# A minibinder against a Strongyloidea protein phosphatase

An arginine stands at the head of an exposed β-strand in the target, a serine/threonine-protein phosphatase from Strongyloidea, placing a long, charged side chain beside a largely hydrophobic surface.

Target sequence: MNFRFFTIVGPPPQNKILFLGDYVDRCKKSFEVIMLLLCYRIKYPHLIYLLRGNHECSKMNRLYGFYEEMRRKRNVYIWKKFQEVFNELPLCAVVSSRLLCMHGGISPEIQSWDALINLKVCLFLMVL

Starting binder sequence: MNKFYIIAFADDYVYIFQLLDNGIDDSAYKVDEDGDLSLDIPFDEEDILSHGFAVFLPKDFLQ

The two are predicted to dock like this:
């Protein structure tokens, strides 16, 4: 059950949490996972932050389970609505003015804002 | 004071990192086929950096 990380890390309001993506396609209950995280994001916008991972892309989650889960258990219209939400998720975050976080592929060559902006994955940046 | 955690979902692991004043304290939890987590290996801050989830910026980055 993907909610077991909340037994290890207390959920809001106990803790502030940044999630780095891949909420879907990681288990059989992707809908429940992404819905819970979005509800926490809405309820605690200053404590829960969600980045976009590789699987928050329609091309990926159509192939690796989420589309089929939604088709069988819910409907494809709701699956399409999730793609609209995923398109709005930020790609990276800068935490405490010193830590750049993203789902993956960060290079140690990042030495300035110009280098960061030139990375295609930093189109939507959060500062925490 | 709330603690600040960073959680990365990966193929075989859920990485849980606690942000500290001068670093990161971490754990990795192996994910089984049913989605259950078990503590597998302790991580230090080099593990989040080596997996490409995070990188420390130069001190003057935001100046």
């Amino acid at each position: 059950m993907n909610f077991r990380f909340f037994t290890i890390v207390g959920p809001p309001p106990q803790n502030k949490i940044l999630f780095l993506g891949d909420y879907v396609d990681r288990c059989k209950k992707s809908f429940e996972v992404i819905m819970l995280l979005l509800c926490y994001r809405i309820k605690y916008p200053h404590l829960i932050y969600l980045l976009r991972g590789n699987h928050e892309c329609s091309k990926m989650n159509r192939l690796y389970g989420f589309y089929e889960e939604m088709r069988r258990k819910r409907n494809v219209y709701i699956w399409k609505k999730f793609q609209e939400v995923f398109n709005e998720l930020p790609l990276c975050a800068v935490v405490s003015s010193r830590l750049l976080c993203m789902h993956g592929g960060i290079s140690p060559e990042i030495q300035s804002w110009d280098a960061l902006i030139n990375l295609k994955v930093c189109l939507f940046l959060m500062v925490l | 004071m709330n603690k600040f955690y960073i959680i990365a979902f990966a193929d075989d692991y859920v990485y849980i990192f606690q942000l500290l004043d001068n670093g990161i304290d971490d754990s990795a939890y192996k994910v089984d086929e049913d989605g259950d987590l078990s503590l597998d290996i302790p991580f230090d801050e080099e593990d989040i950096l080596s997996h490409g989830f995070a990188v420390f910026l130069p001190k003057d980055f935001l100046q």

All structures and effects on binding described here are computed rather than measured, and may be mistaken.

That arginine is target Arg98. The binder's fifth strand and the loop after it pair with the target backbone from Arg98 to Met102, while its first strand pairs with target Lys16 to Leu20. Each candidate carries one or more changes to the best design so far and is compared with it.

## The paired strands and their flanking loops

The candidate I6L/I7T underperforms the starting design in silico. Binder Leu6 keeps target Leu18 but trades Leu20 for Cys101. Binder Thr7 preserves the backbone pairing while exchanging target Ile17 for Phe5, and binder Phe9 loses target Phe5, Phe19 and Tyr23. A small, polar threonine may suit this hydrophobic patch poorly, although the two changes are not separated.

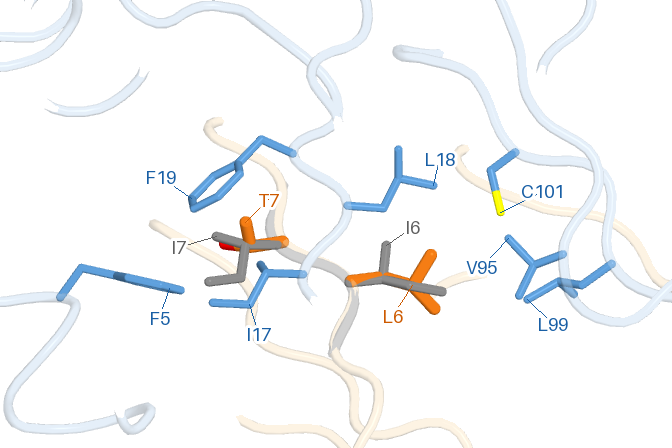
I6L/I7T near target Phe5, Ile17, Leu18, Phe19 and Cys101, with old side chains in gray, new ones in orange and target residues in blue. These views use one predicted model apiece and draw its polar contacts as dashes; the discussion ignores those that don't recur across predictions.

I16V/F56W performs on a par with the starting design. In the binder's second strand, the shorter Val16 retains target Val9 but no longer reaches Ile8. In the fifth, the larger Trp56 adds target Arg98 to the existing Leu99 contact. The loss and gain may cancel, or both may matter little.

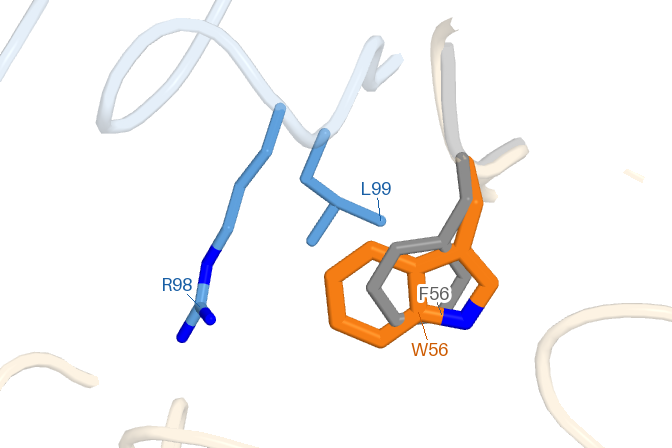
F56W beside target Arg98 and Leu99.

With N2Q/F56Q, the computed result is again about level. Binder Gln2 keeps a hydrogen bond to the backbone of target Pro13, but drops the asparagine's contacts with Gln14 and Asn15. Binder Gln56 replaces nonpolar contact with target Leu99 by a hydrogen bond to the Arg98 backbone.

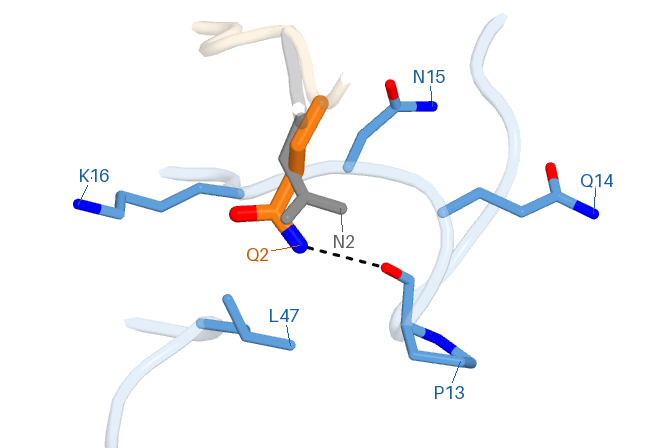
N2Q with target Pro13, Gln14, Asn15 and Lys16.

K3T/I24L/L57Q underperforms in silico. Binder position 3 loses its backbone hydrogen bond to target Lys16, whereas Leu24 still meets target Leu99. Binder Leu57 lies against target Val94, Arg98 and Leu100 and bonds to the Arg98 backbone; glutamine there touches only Leu99. Weakened pairing along both target strands is a plausible cause, but no single change can be blamed.

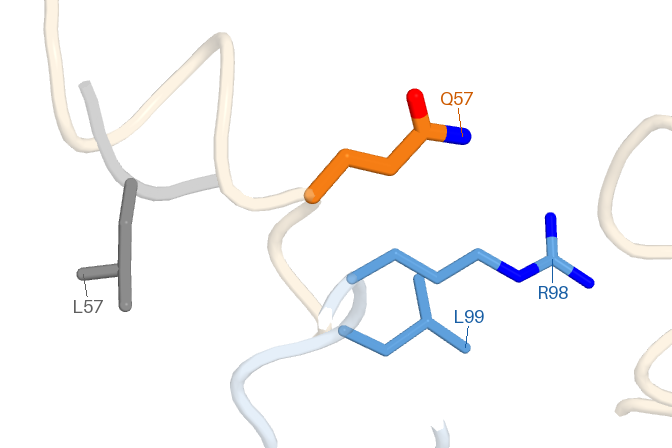
L57Q near target Arg98 and Leu99, with the old binder laid onto the new pose.

F56M alone makes no appreciable difference to the starting design's performance. The flexible, nonpolar methionine stays against target Leu99 and also reaches Arg98. Elsewhere, binder Ile24 parts from target Leu99 and binder Gly52 loses its backbone bond to target Ile106, at no evident net cost.

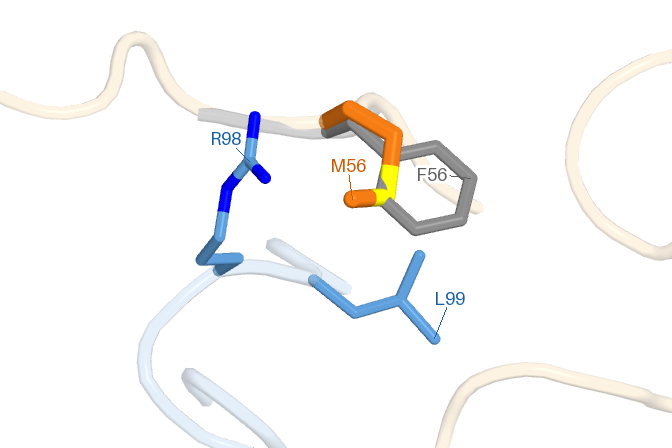
F56M alongside target Arg98 and Leu99.

The loop change D11P also leaves performance about where it is. Binder Asp11, just past the first strand, only grazes target Arg26, while proline rests against it. Exchanging a negative charge for this nonpolar contact brings no predicted advantage.

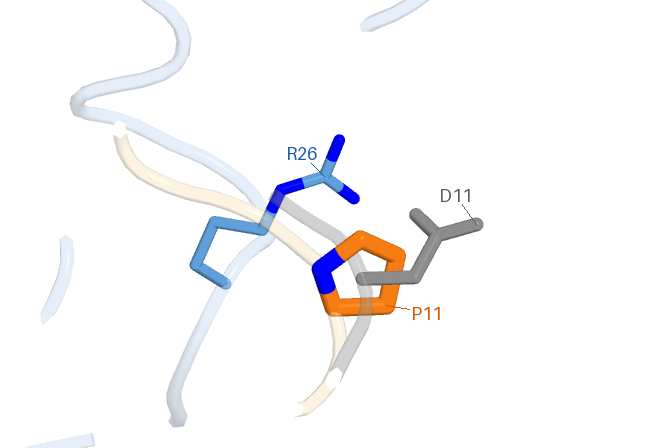
D11P next to target Arg26.

F56G/L57M roughly matches the starting design in silico. Binder Gly56 gives up the side-chain contact with target Leu99 but forms a backbone hydrogen bond with Leu100. Binder Met57 only brushes target Arg98 and Leu99, lacking the leucine's close fit and backbone bond. This edge appears able to rearrange, so losing the Leu57 contacts is not always costly.

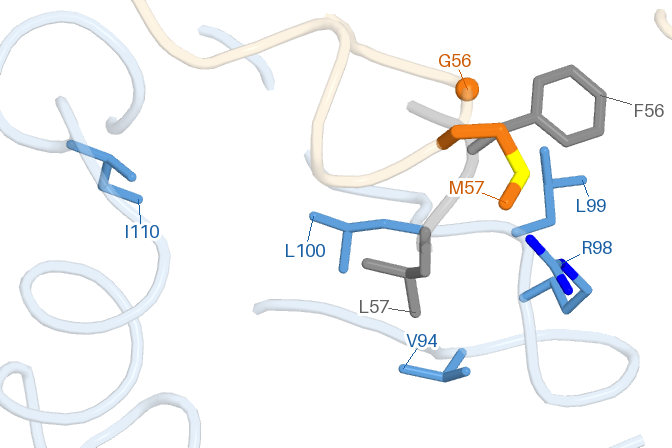
F56G/L57M among target Val94, Arg98, Leu99 and Leu100.

For I6L/L37E/P58V, the outcome is essentially unchanged. Binder Leu6 again swaps target Leu20 for Cys101, and binder Glu37, in the fourth strand, loses target Phe5 and most of its contact with Arg4. Binder Val58 leaves target Gln111 for the stretch from Ser97 to Leu100, bonding to the Arg98 backbone; unlike proline, valine has an amide hydrogen to donate. That I6L is tolerated here hints that I7T caused the earlier decline.

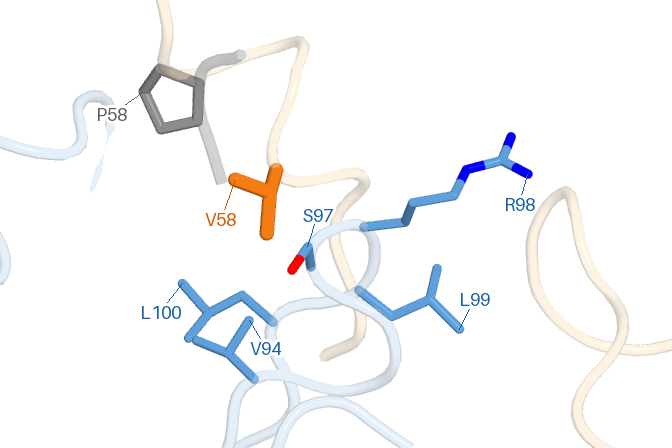
P58V near target Val94 and Ser97 to Leu100, with the old binder superimposed on the new pose.

## The first strand and the target's N-terminal region

F4I/D21P/A54H outperforms the starting design in silico and becomes the best design so far. Binder Phe4 contacts target Lys16, Ile17, Leu18 and Val95, whereas Ile4 only skims Lys16, Val95 and Ser96. Binder Pro21, like the aspartate, scarcely meets target Arg98, and His54 keeps target Leu99 but loses Cys101. Meanwhile, binder Ile6 gains target Cys101 and binder Leu19 gains Val95. A smaller residue 4 may let its neighbours settle closer, or proline may stiffen its loop, but the gain belongs to the set.

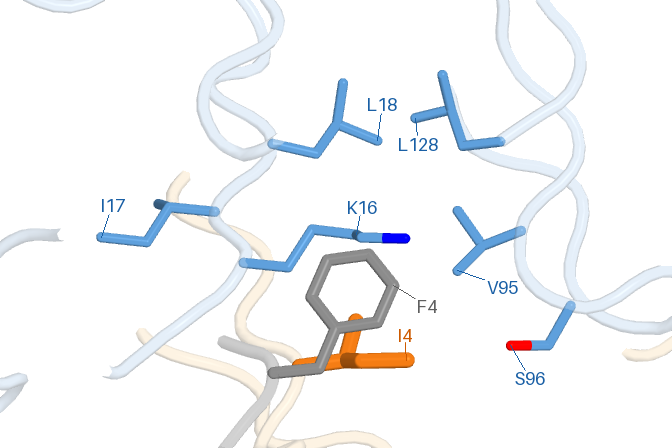
F4I with target Lys16, Ile17, Leu18, Val95 and Ser96.

Adding Y5F/V31E gives a candidate that outperforms this design in silico, and both changes are carried forward. Binder Phe5 keeps the tyrosine's backbone pairing and its contacts with target Val9 and Asn15, and adds Ile17. In the third strand, binder Val31 has no lasting contact, but Glu31 forms a salt bridge with target Arg4 and a hydrogen bond to the Met1 backbone. Binder Tyr29 gains target Arg4 and Phe5, as binder Asp36 loses its own bridge to Arg4. Either the less polar ring or the new charge could be responsible.

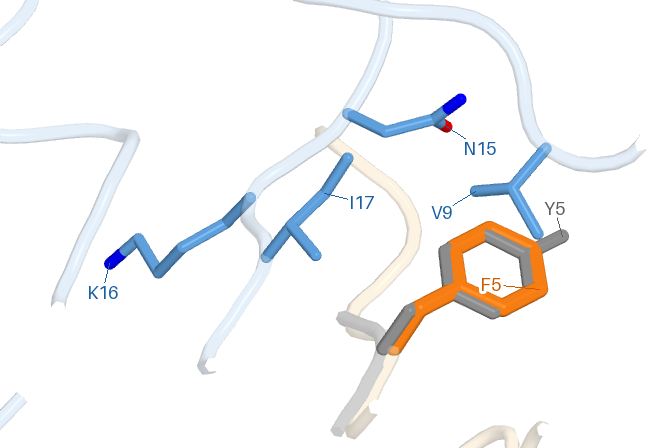
Y5F beside target Val9, Asn15, Lys16 and Ile17.

F9W/N22Y underperforms the best design so far by a wide margin in silico. Binder Phe9 sits among target Phe5, Phe19, Asp22 and Tyr23; tryptophan keeps the aromatic partners, loses Asp22 and reaches target Arg26 and Leu37. Binder Tyr22 loses the asparagine's faint contact with target Arg98. The binder shifts, and its Asp11 loses a salt bridge to Arg26. The larger ring may crowd the site, though N22Y could also contribute.

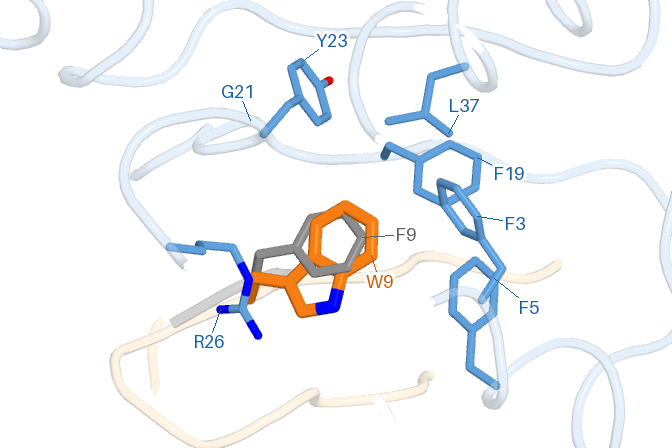
F9W among target Phe5, Phe19, Tyr23, Arg26 and Leu37.

On its own, F9A also underperforms heavily in silico. Alanine touches only target Met1, abandoning Phe5, Phe19, Asp22 and Tyr23, and the salt bridge from binder Glu31 to target Arg4 disappears. A methyl group is probably too small to fill this aromatic cluster, leaving phenylalanine the best fit of the residues tried.

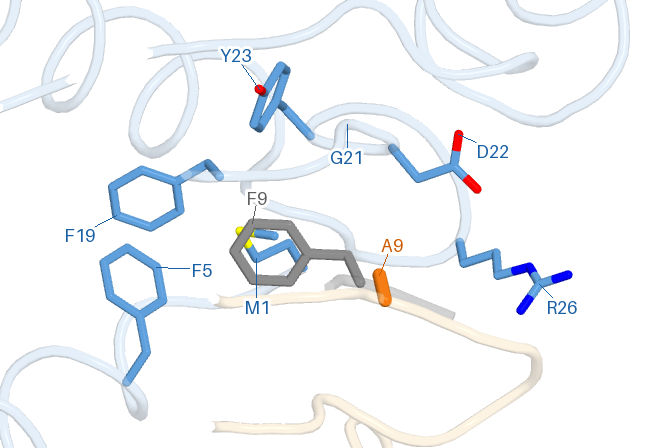
F9A with target Met1, Phe5, Phe19, Asp22 and Tyr23.

## The rim of the interface

N22G underperforms severely in silico. Binder Asn22 lies in a loop and makes only glancing contact with target Arg98, yet the glycine variant yields no reliable model of the complex. Direct contacts do not explain this; glycine may loosen the turn between the binder's second and third strands.

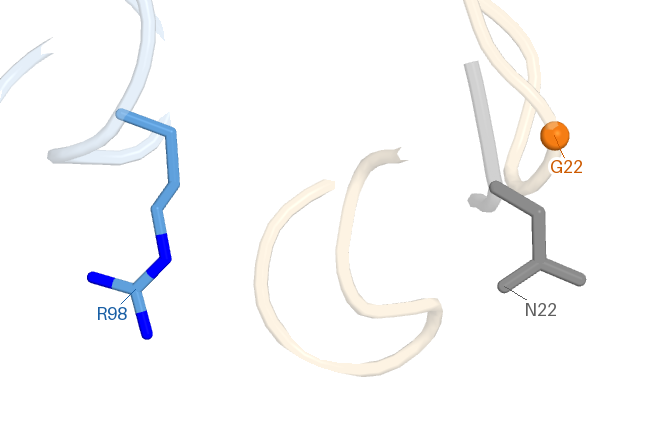
N22G near target Arg98.

The candidate L62R falls far short too, underperforming the best design so far in silico. Near the binder's C terminus, Leu62 lightly touches target Ser97, while arginine finds no stable partner. The binder moves, its Leu19 leaving target Arg98 and its Glu31 leaving Met1, as new contacts form with target Leu125 and Val127. This displacement seems a likelier cause than the small local loss.

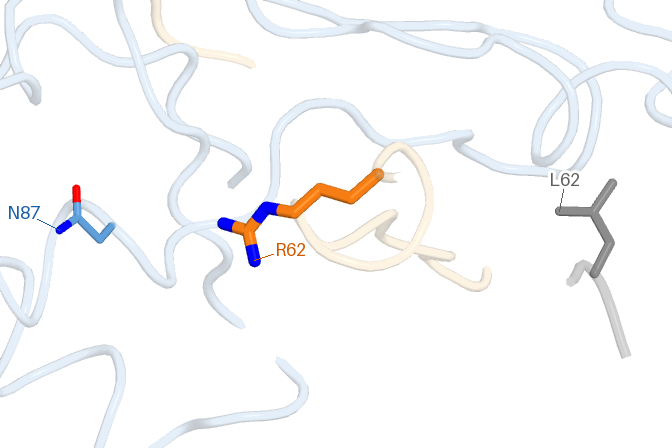
L62R and target Asn87, with the old binder overlaid on the new pose.

D25E outperforms the best design so far in silico and is retained. Neither aspartate nor the longer glutamate at this third-strand position holds a contact with the target. Target Met1 now meets binder Phe9 in place of Glu31, a small rearrangement that does not clearly account for the gain.

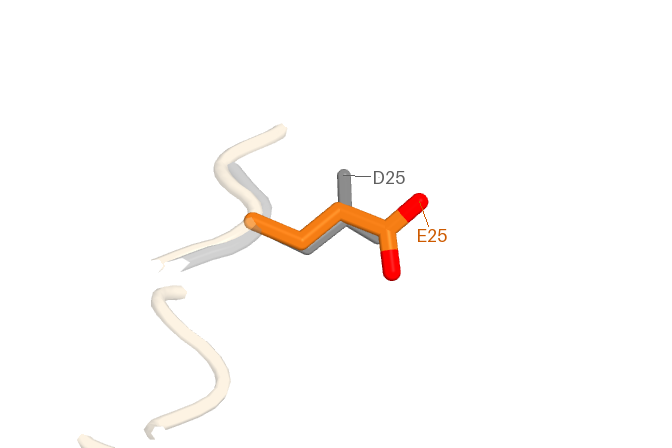
D25E, with no target residue close enough to be drawn.

## The surface around target Arg98 and Leu99

In silico, L19V/F56M greatly underperforms the design carrying D25E. In the binder's second strand, Val19 keeps target Val95 and Leu99 but lacks the leucine's reach to Arg98. Binder Met56 exchanges side-chain contacts with Arg98 and Leu99 for a backbone bond to target Leu100. Binder His54 and Val55 also lose their packing against Leu99 and Leu100, respectively, suggesting that this hydrophobic strand is less well covered.

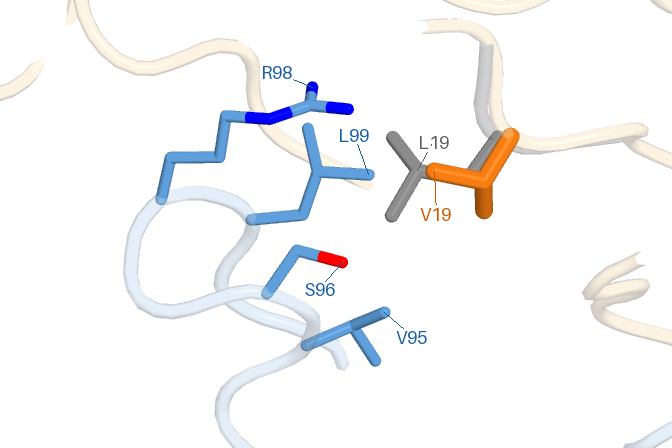
L19V beside target Val95, Ser96, Arg98 and Leu99.

N2L/F56M/P58L underperforms in silico. Without an amide side chain, binder Leu2 loses the hydrogen bonds to target Pro13 and Gln14 and lies against Asn15 and Lys16. Binder Met56 again trades its side-chain contacts for a backbone bond to target Leu100. Binder Leu58 engages target Val94 and Arg98, where proline has no regular contact, but this apparently fails to offset the other changes.

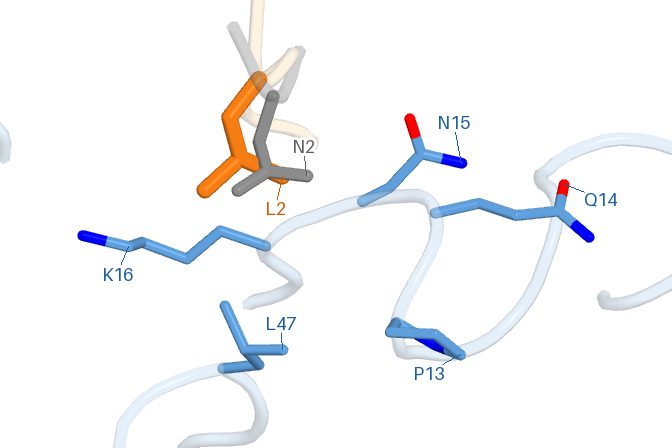
N2L near target Pro13, Gln14, Asn15 and Lys16.

F56M by itself now underperforms by a large margin in silico, although it is neutral in the starting design. Methionine meets target Arg98 and Leu99 just as phenylalanine does, so the contacts offer no explanation. The flat, rigid ring may matter more in the altered binder, and its loss could contribute to both preceding results.

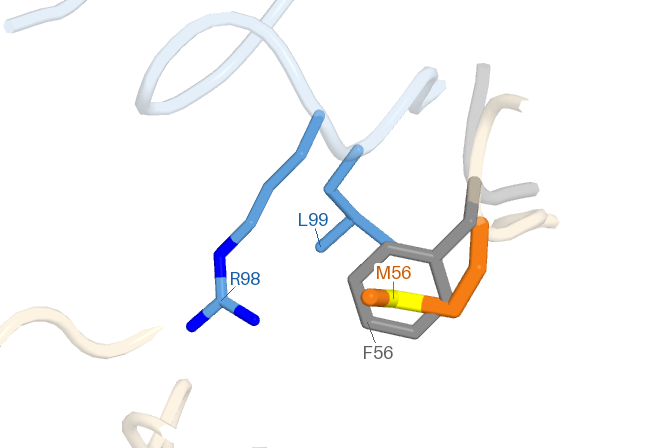
F56M against target Arg98 and Leu99.

## The interface as a whole

The best design overall carries F4I/Y5F/D21P/D25E/V31E/A54H. It far outperforms the starting design in silico, and its interface is predicted with confidence.

Final binder sequence: MNKIFIIAFADDYVYIFQLLPNGIEDSAYKEDEDGDLSLDIPFDEEDILSHGFHVFLPKDFLQ

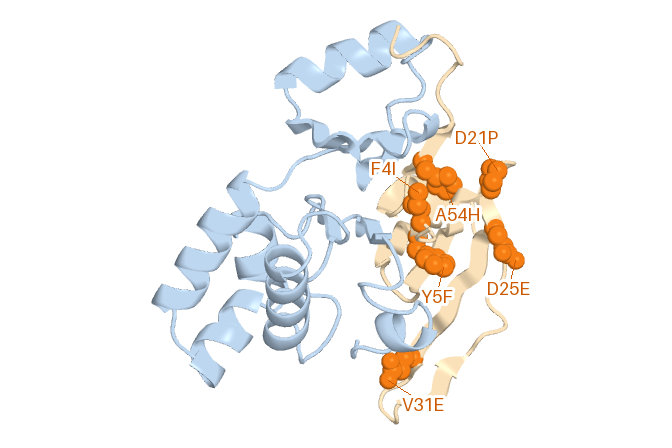
The final complex, with the target in pale blue, the binder in pale orange and side chains that differ from the start as orange spheres.

The predictions favor a binder that pairs its backbone with both exposed target strands and covers them with hydrophobic side chains. Along target Lys16 to Leu20, this means binder Phe5, Ile6 and Ile7, followed by a phenylalanine at position 9 for the cluster of target Phe5, Phe19 and Tyr23. Around target Arg98 to Leu100, it means nonpolar binder Leu19, Val55 and Leu57 and, in the improved design, phenylalanine over methionine at position 56.

At the edges, the favored design uses polar groups: binder Asn2 bonds to the backbone of target Pro13 and Gln14, Asp11 pairs with target Arg26, and Tyr29 bonds to the backbone of target Phe5. Binder Glu31 hydrogen-bonds to target Asn2 in the final model, so its earlier bridge to Arg4 may not be essential. Among the retained changes, only D25E is supported in isolation.

The predictions disfavor alanine at binder position 9, glycine at 22 and arginine at 62. Less certainly, because other changes accompany them, they also disfavor tryptophan at 9 and polar residues at 7 and 57. Positions with little direct contact can still matter greatly, and a change tolerated in one design needs checking again in the next.